Interviewer: The starting design is a 64-residue minibinder: MKTRELKVFLEVEQPNEKGGEELKTYEVTLEIEVPEDDEGRRETAIENQKNINAQAAETEKELQ

Its target is the ribosomal protein S18 acetylase RimI: MIYYKDDELVIRNMEEADGQAFVEEFTAQGWHPDIAVYQKRIQDQAEGKCVALTAEYQGQPAGSVYVYLIPHNGPFKEKGWPEIHDFSVLQKYQRKGIGGKLMDAAEQIAGLYADTVCLAVGLHDGYGAAQRMYIKRGYIPDGTGVWYQGKQCEQYETVCTVDDDLVLFLSKKLRG

How does the binder sit?

Designer: Its first strand pairs backbones with the target, binder Phe9 against target Ile2. Binder Leu6 rests on target Tyr3, Gln108 and Leu112, while binder Arg4 and Glu11 form salt bridges with target Asp115 and Lys5, respectively. A binder helix reaches target Tyr113 and Glu47. All structures and binding outcomes here are computational estimates, and none has been measured.

Interviewer: What do the binder mutations p.Lys2Phe, p.Arg4Tyr, p.Glu5Trp and p.Arg41Ser do?

Designer: Lys2 and Glu5 graze target Leu112, Arg4 has its salt bridge, and Arg41 hydrogen-bonds to the backbones of target Gly80 and Tyr113. The set is predicted to impair binding. Tyr4 still covers target Leu112, but the bridge and those hydrogen bonds disappear, a plausible cost of removing both arginines.

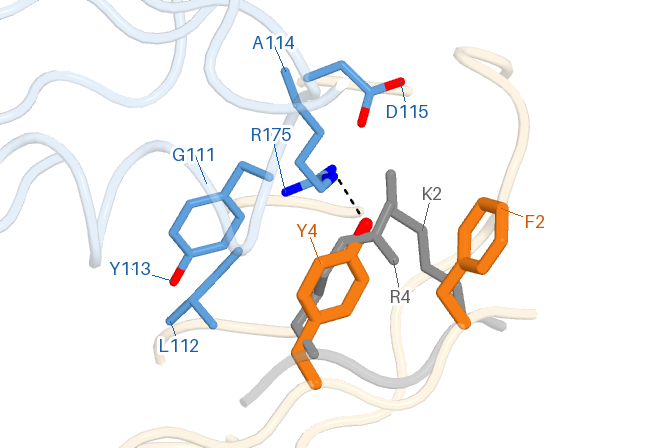
Mutations p.Arg4Tyr and p.Lys2Phe near target Leu112 and Asp115, with old side chains gray, new ones orange and target residues blue. These views use one predicted model apiece and draw its polar contacts as dashes; the description keeps to bonds found in a majority of the models.

Interviewer: How about p.Arg4Leu with p.Val8Phe?

Designer: Arg4 touches target Leu112 and Asp115 but also lies near positively charged Arg175; Val8 meets target Met1. Predicted affinity rises, so this becomes the template, the design that further mutations build on. Leu4 keeps target Leu112 and Phe8 keeps Met1, and a shifted pose brings binder Ile32 and Leu10 onto those same residues. Added hydrophobic contact may explain the gain.

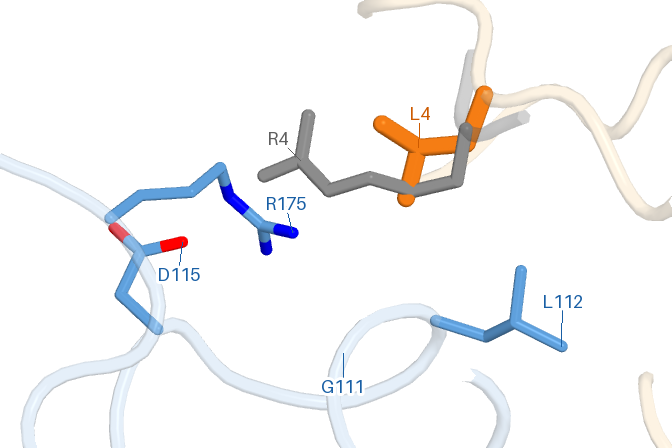
Mutation p.Arg4Leu beside target Leu112, Asp115 and Arg175.

Interviewer: And p.Leu4Arg, p.Lys7Thr, p.Glu21Lys and p.Arg42Ala?

Designer: Leu4 contacts target Leu112, Lys7 brushes Gln108, Glu21 has no stable partner, and Arg42 engages target Ile70, Lys79 and Gly80. The modelled interaction gets far weaker. No reliable pose emerges, so blaming the lost Arg42 contacts is only a guess.

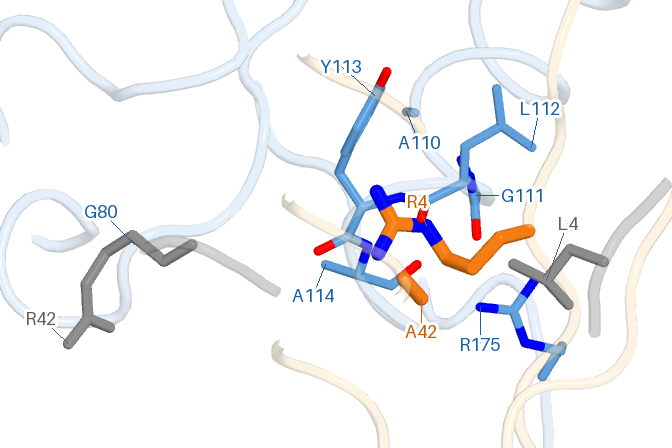
Mutations p.Arg42Ala and p.Leu4Arg, overlaid on the earlier pose, near target Gly80 and Leu112.

Interviewer: What about p.Lys2Arg alone?

Designer: Lys2 forms a salt bridge with target Asp115, near Arg175. Predicted affinity is about unchanged, and the template stays. Arginine keeps the same attraction and repulsion, as its matching charge would suggest.

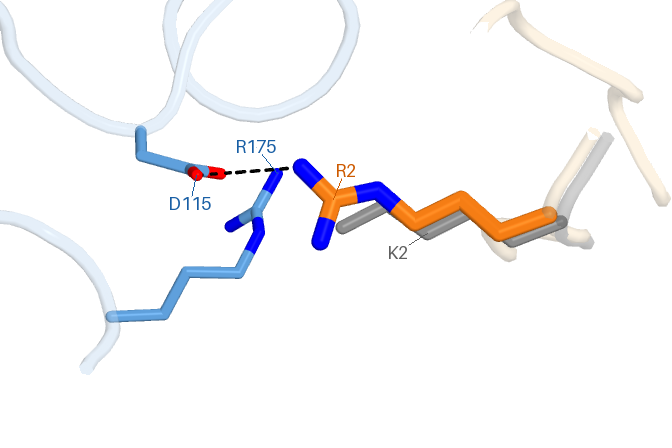
Mutation p.Lys2Arg with target Asp115 and Arg175.

Interviewer: The next round combines p.Phe9Leu, p.Leu10Asn, p.Ile32Val and p.Arg41Lys. What happens?

Designer: The first three residues contact target Ile2, Met1 and Leu112, respectively, while Arg41 meets target Tyr113, Ala114 and Asp115. Predicted affinity falls sharply. The binder cannot be placed with confidence, perhaps because several hydrophobic contacts are trimmed or made polar at once.

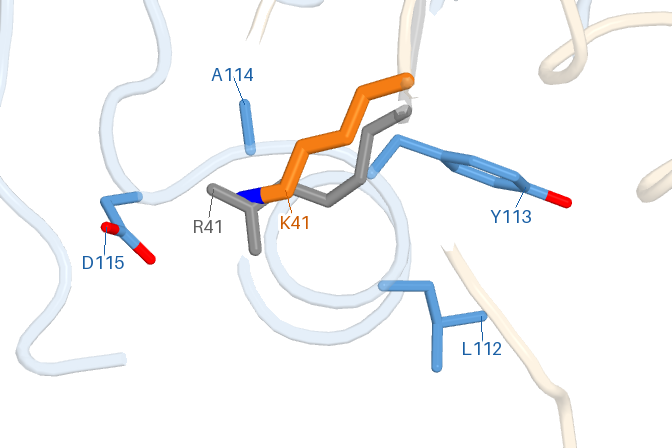
Mutation p.Arg41Lys near target Tyr113, Ala114 and Asp115.

Interviewer: And p.Glu5Asp, p.Phe9Leu, p.Ala45Ser and p.Lys50His?

Designer: On the target, Glu5 skims Leu112, Phe9 pairs with Ile2, Ala45 sits against Leu69 and Tyr113, and Lys50 meets Glu47. This set is expected to hurt considerably. Leu9 and Ser45 keep their partners, but His50 leaves target Glu47, and binder Thr25 loses a hydrogen bond to target Lys5. Those losses, or a polar serine on a hydrophobic patch, could be responsible.

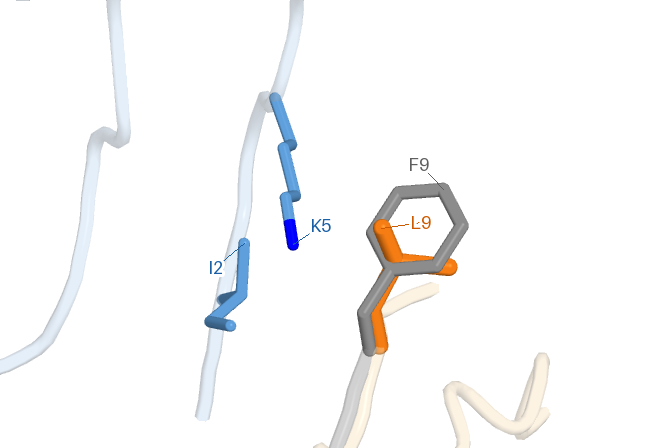
Mutation p.Phe9Leu beside target Ile2 and Lys5.

Interviewer: What follows from p.Phe9His, p.Glu11Ile, p.Ile32Val and p.Arg41Ser?

Designer: Phe9 and Glu11 touch target Ile2, Ile32 touches target Leu112, and Glu11 and Arg41 bridge to target Lys5 and Asp115. The modelled interaction weakens greatly, leaving no trustworthy pose. Removing the charges behind both salt bridges may contribute.

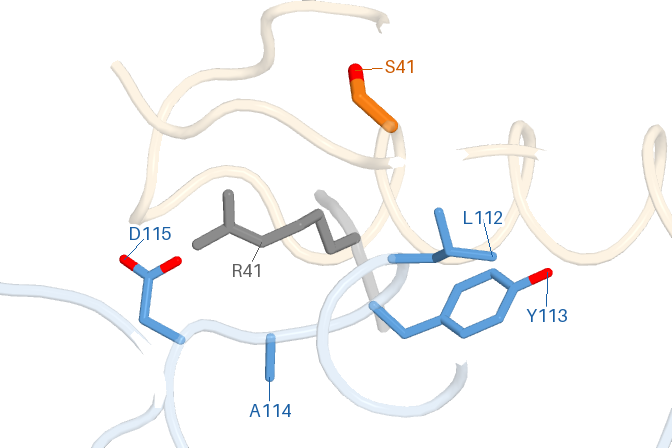
Mutation p.Arg41Ser, overlaid on the earlier pose, near target Tyr113 and Asp115.

Interviewer: How does p.Leu6Lys fare?

Designer: Leu6 lies against target Gln108 and Leu112. The mutation is predicted to impair binding. Lys6 retains only Leu112, and although contacts appear elsewhere, this spot seems to prefer a hydrophobic side chain to a charged one.

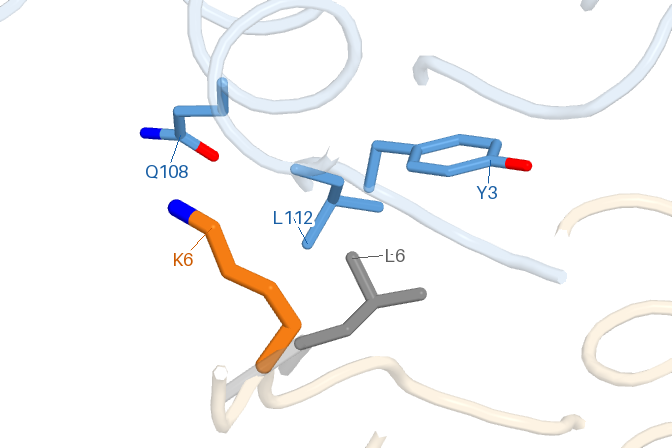
Mutation p.Leu6Lys among target Tyr3, Gln108 and Leu112.

Interviewer: And p.Phe8Ala?

Designer: Phe8 rests on target Met1. Predicted affinity falls. Ala8 still reaches it, but binder Ala56 no longer does, and binder Gln49 loses a backbone hydrogen bond to target Tyr113. A methyl group may be too small to support the surrounding fit.

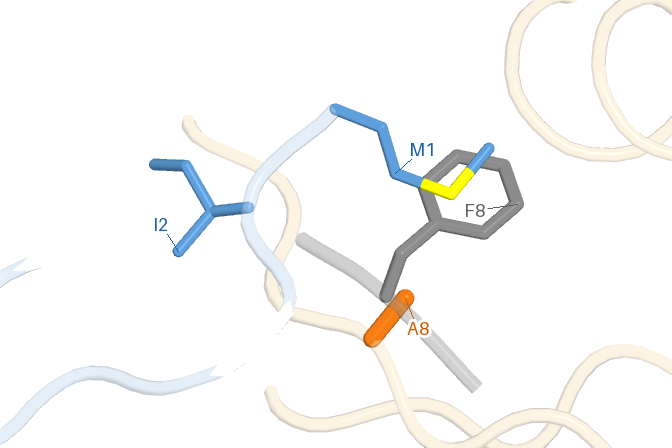
Mutation p.Phe8Ala beside target Met1 and Ile2.

Interviewer: What about p.Arg41Lys with p.Ile46Val?

Designer: Arg41 contacts target Tyr113, Ala114 and Asp115; Ile46 covers target Gly48 and Lys49. The pair is expected to hurt. Lys41 keeps just Tyr113 and Val46 just Gly48. Shorter reach, including the lost salt bridge, is a plausible cause, though neither mutation is tested alone.

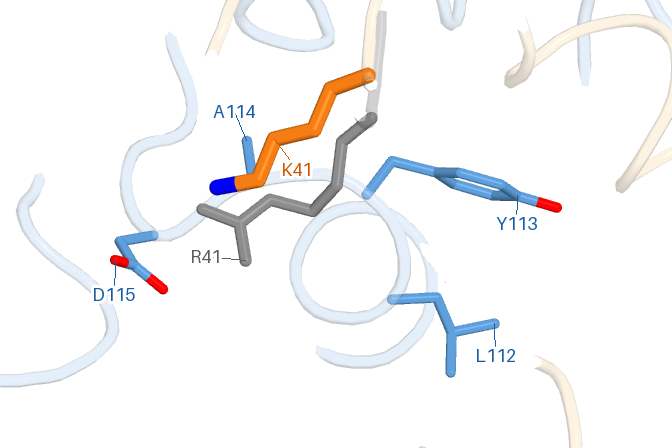
Mutation p.Arg41Lys alongside target Tyr113 and Asp115.

Interviewer: And p.Asp38Met with p.Ala56Tyr?

Designer: Asp38 sits near the like charge of target Asp115, and Ala56 touches target Met1. Predicted affinity drops steeply. Met38 gains target Trp81 and Ala114, and Tyr56 hydrogen-bonds to the target Ile2 backbone, but binder Leu10, Thr25 and Ile32 lose contacts. The added bulk may disturb the fit, although the contacts do not clearly explain so large a fall.

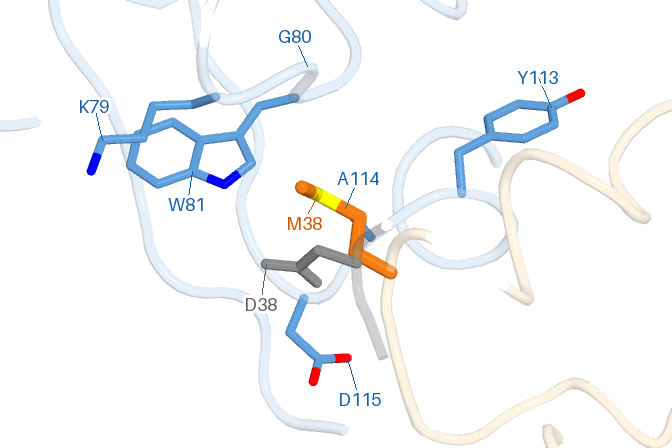
Mutation p.Asp38Met near target Trp81, Ala114 and Asp115.

Interviewer: What does p.Leu4Arg do by itself?

Designer: Leu4 touches only target Leu112. The modelled interaction gets stronger, making this the template. Arg4 keeps that contact, bridges to target Asp115 and hydrogen-bonds to the Gly111 backbone, while binder Arg41 gives up its own bridge. Arginine's long stem and charged tip apparently suit this site despite target Arg175 nearby. Only p.Val8Phe now separates the template from the start, so that mutation is predicted to help in the original setting.

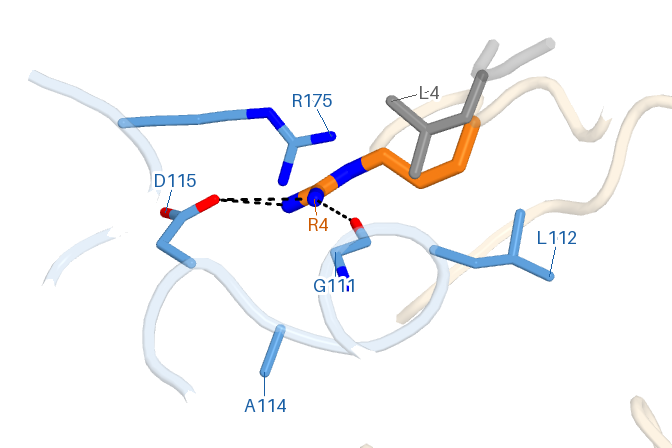
Mutation p.Leu4Arg with target Gly111, Leu112, Asp115 and Arg175.

Interviewer: How about p.Glu5Lys, p.Phe9Leu, p.Asp38Ser and p.Ala45Arg?

Designer: On the target, Glu5 grazes Leu112, Phe9 pairs with Ile2, Asp38 now meets Lys79, and Ala45 contacts Leu69 and Tyr113. Together they are predicted to impair binding. Arg45 adds hydrogen bonds to the target backbone, but Ser38 disengages, and binder Arg41 and Arg42 lose target Ala114 and Glu78. The large Arg45 may displace its neighbours.

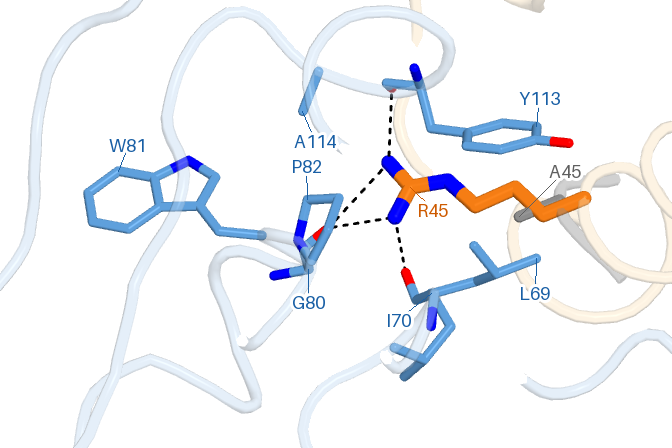
Mutation p.Ala45Arg among target Leu69, Ile70, Gly80 and Tyr113.

Interviewer: And p.Lys7Thr, p.Phe8Val, p.Phe9Leu and p.Arg42Ala?

Designer: Lys7 has a backbone hydrogen bond to target Gln108, the phenylalanines meet target Met1 and Ile2, and Arg42 engages target Ile70, Glu78 and Gly80. Predicted affinity falls a long way, and the pose is uncertain. Both rounds combining p.Lys7Thr and p.Arg42Ala end like this, which casts suspicion on the pair without separating them.

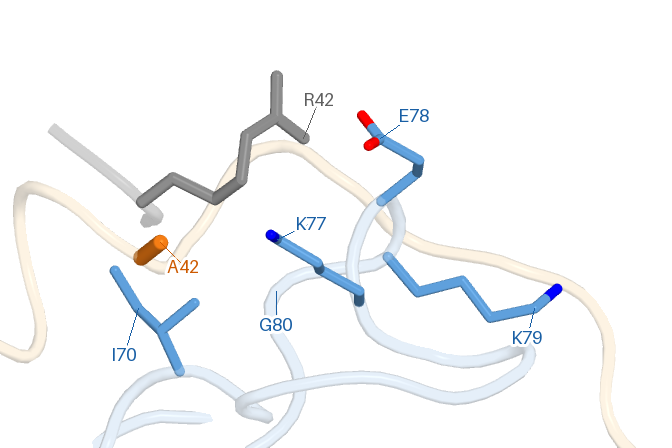
Mutation p.Arg42Ala near target Ile70, Glu78 and Gly80.

Interviewer: What about p.Glu5Thr, p.Phe8Val, p.Phe9Leu and p.Ile46Val?

Designer: Glu5 skims target Leu112, the phenylalanines contact target Met1 and Ile2, and Ile46 covers target Gly48 and Lys49. This set is predicted to improve binding and becomes the template. All those contacts survive, Val8 adds target Tyr3, and binder Leu6 and Ile52 gain target Gln108 and Leu112, respectively. Smaller side chains may seat better, and threonine and valine suit strands, but no single mutation can take the credit.

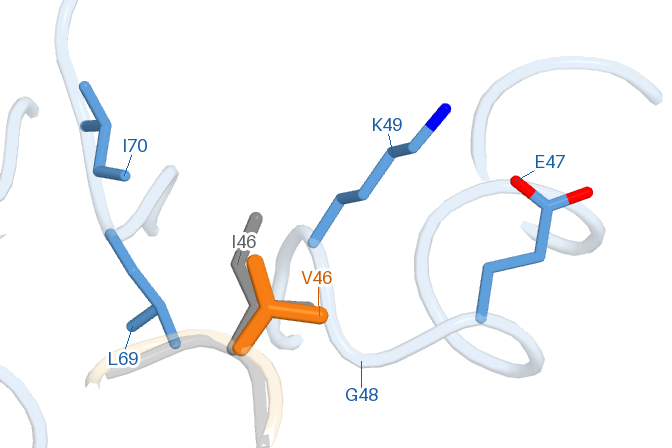
Mutation p.Ile46Val beside target Gly48 and Lys49.

Interviewer: And p.Glu21Lys alone?

Designer: Glu21 makes no lasting contact with the target. The modelled interaction is essentially the same, so the template stands. Lys21 finds no partner either, which probably explains why reversing the charge matters little.

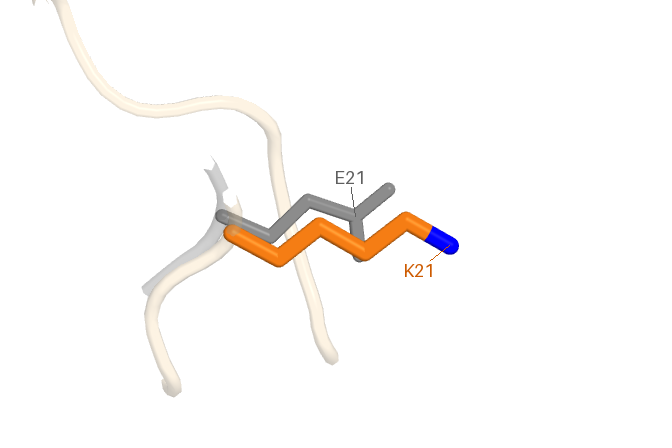
Mutation p.Glu21Lys, with no target residue close enough to draw.

Interviewer: What do p.Arg41Gln, p.Arg42Gln, p.Lys50His and p.Asn53Gln do?

Designer: On the target, Arg41 touches Ala114, Arg42 holds Glu78 and Gly80, Lys50 meets Glu47, and Asn53 brushes Met1 and Gln45. The combination is expected to hurt badly. No dependable pose remains, possibly because the helix loses positive charges near acidic target residues.

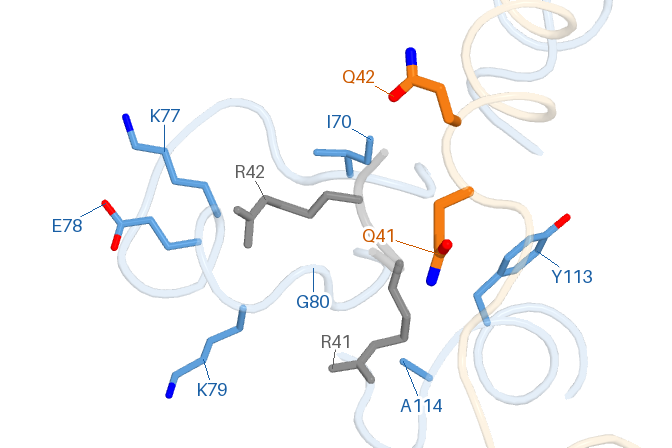
Mutations p.Arg42Gln and p.Arg41Gln, overlaid on the earlier pose, near target Glu78, Gly80 and Ala114.

Interviewer: Which design comes out best overall?

Designer: The template carrying p.Glu5Thr, p.Phe9Leu and p.Ile46Val, with positions 4 and 8 back at their starting residues. Its predicted binding is far better than the start's, and its interface is modelled with confidence.

Its sequence is: MKTRTLKVLLEVEQPNEKGGEELKTYEVTLEIEVPEDDEGRRETAVENQKNINAQAAETEKELQ

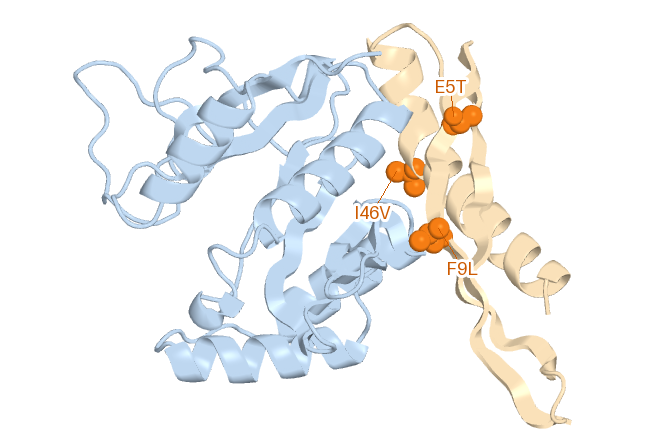
The final complex, with the target pale blue, the binder pale orange and side chains that differ from the start as orange spheres.

Interviewer: So what does this target want from a binder?

Designer: Along the first strand, the predictions favor arginine at position 4 for target Gly111, Leu112 and Asp115, and leucine at 6 for target Gln108 and Leu112. Position 8 suits valine or phenylalanine against target Met1. Position 9 pairs backbones with target Ile2, and leucine there appears in both gains and losses, so its company matters. The best design also keeps binder Leu10 and Ile32 on hydrophobic target residues, and Glu11 opposite target Lys5.

On the helix, they favor keeping Arg41, Arg42 and Lys50, a small alanine at 45 and a branched hydrophobic residue at 46, although that evidence comes from combined mutations. Binder Gln49, never mutated, hydrogen-bonds to target Tyr113.

They disfavor lysine at 6, alanine at 8, added bulk at 38 and 56 together, and combinations that replace the helix arginines at 41 or 42. Extra contacts from a larger side chain are not expected to help reliably when neighbouring residues lose theirs.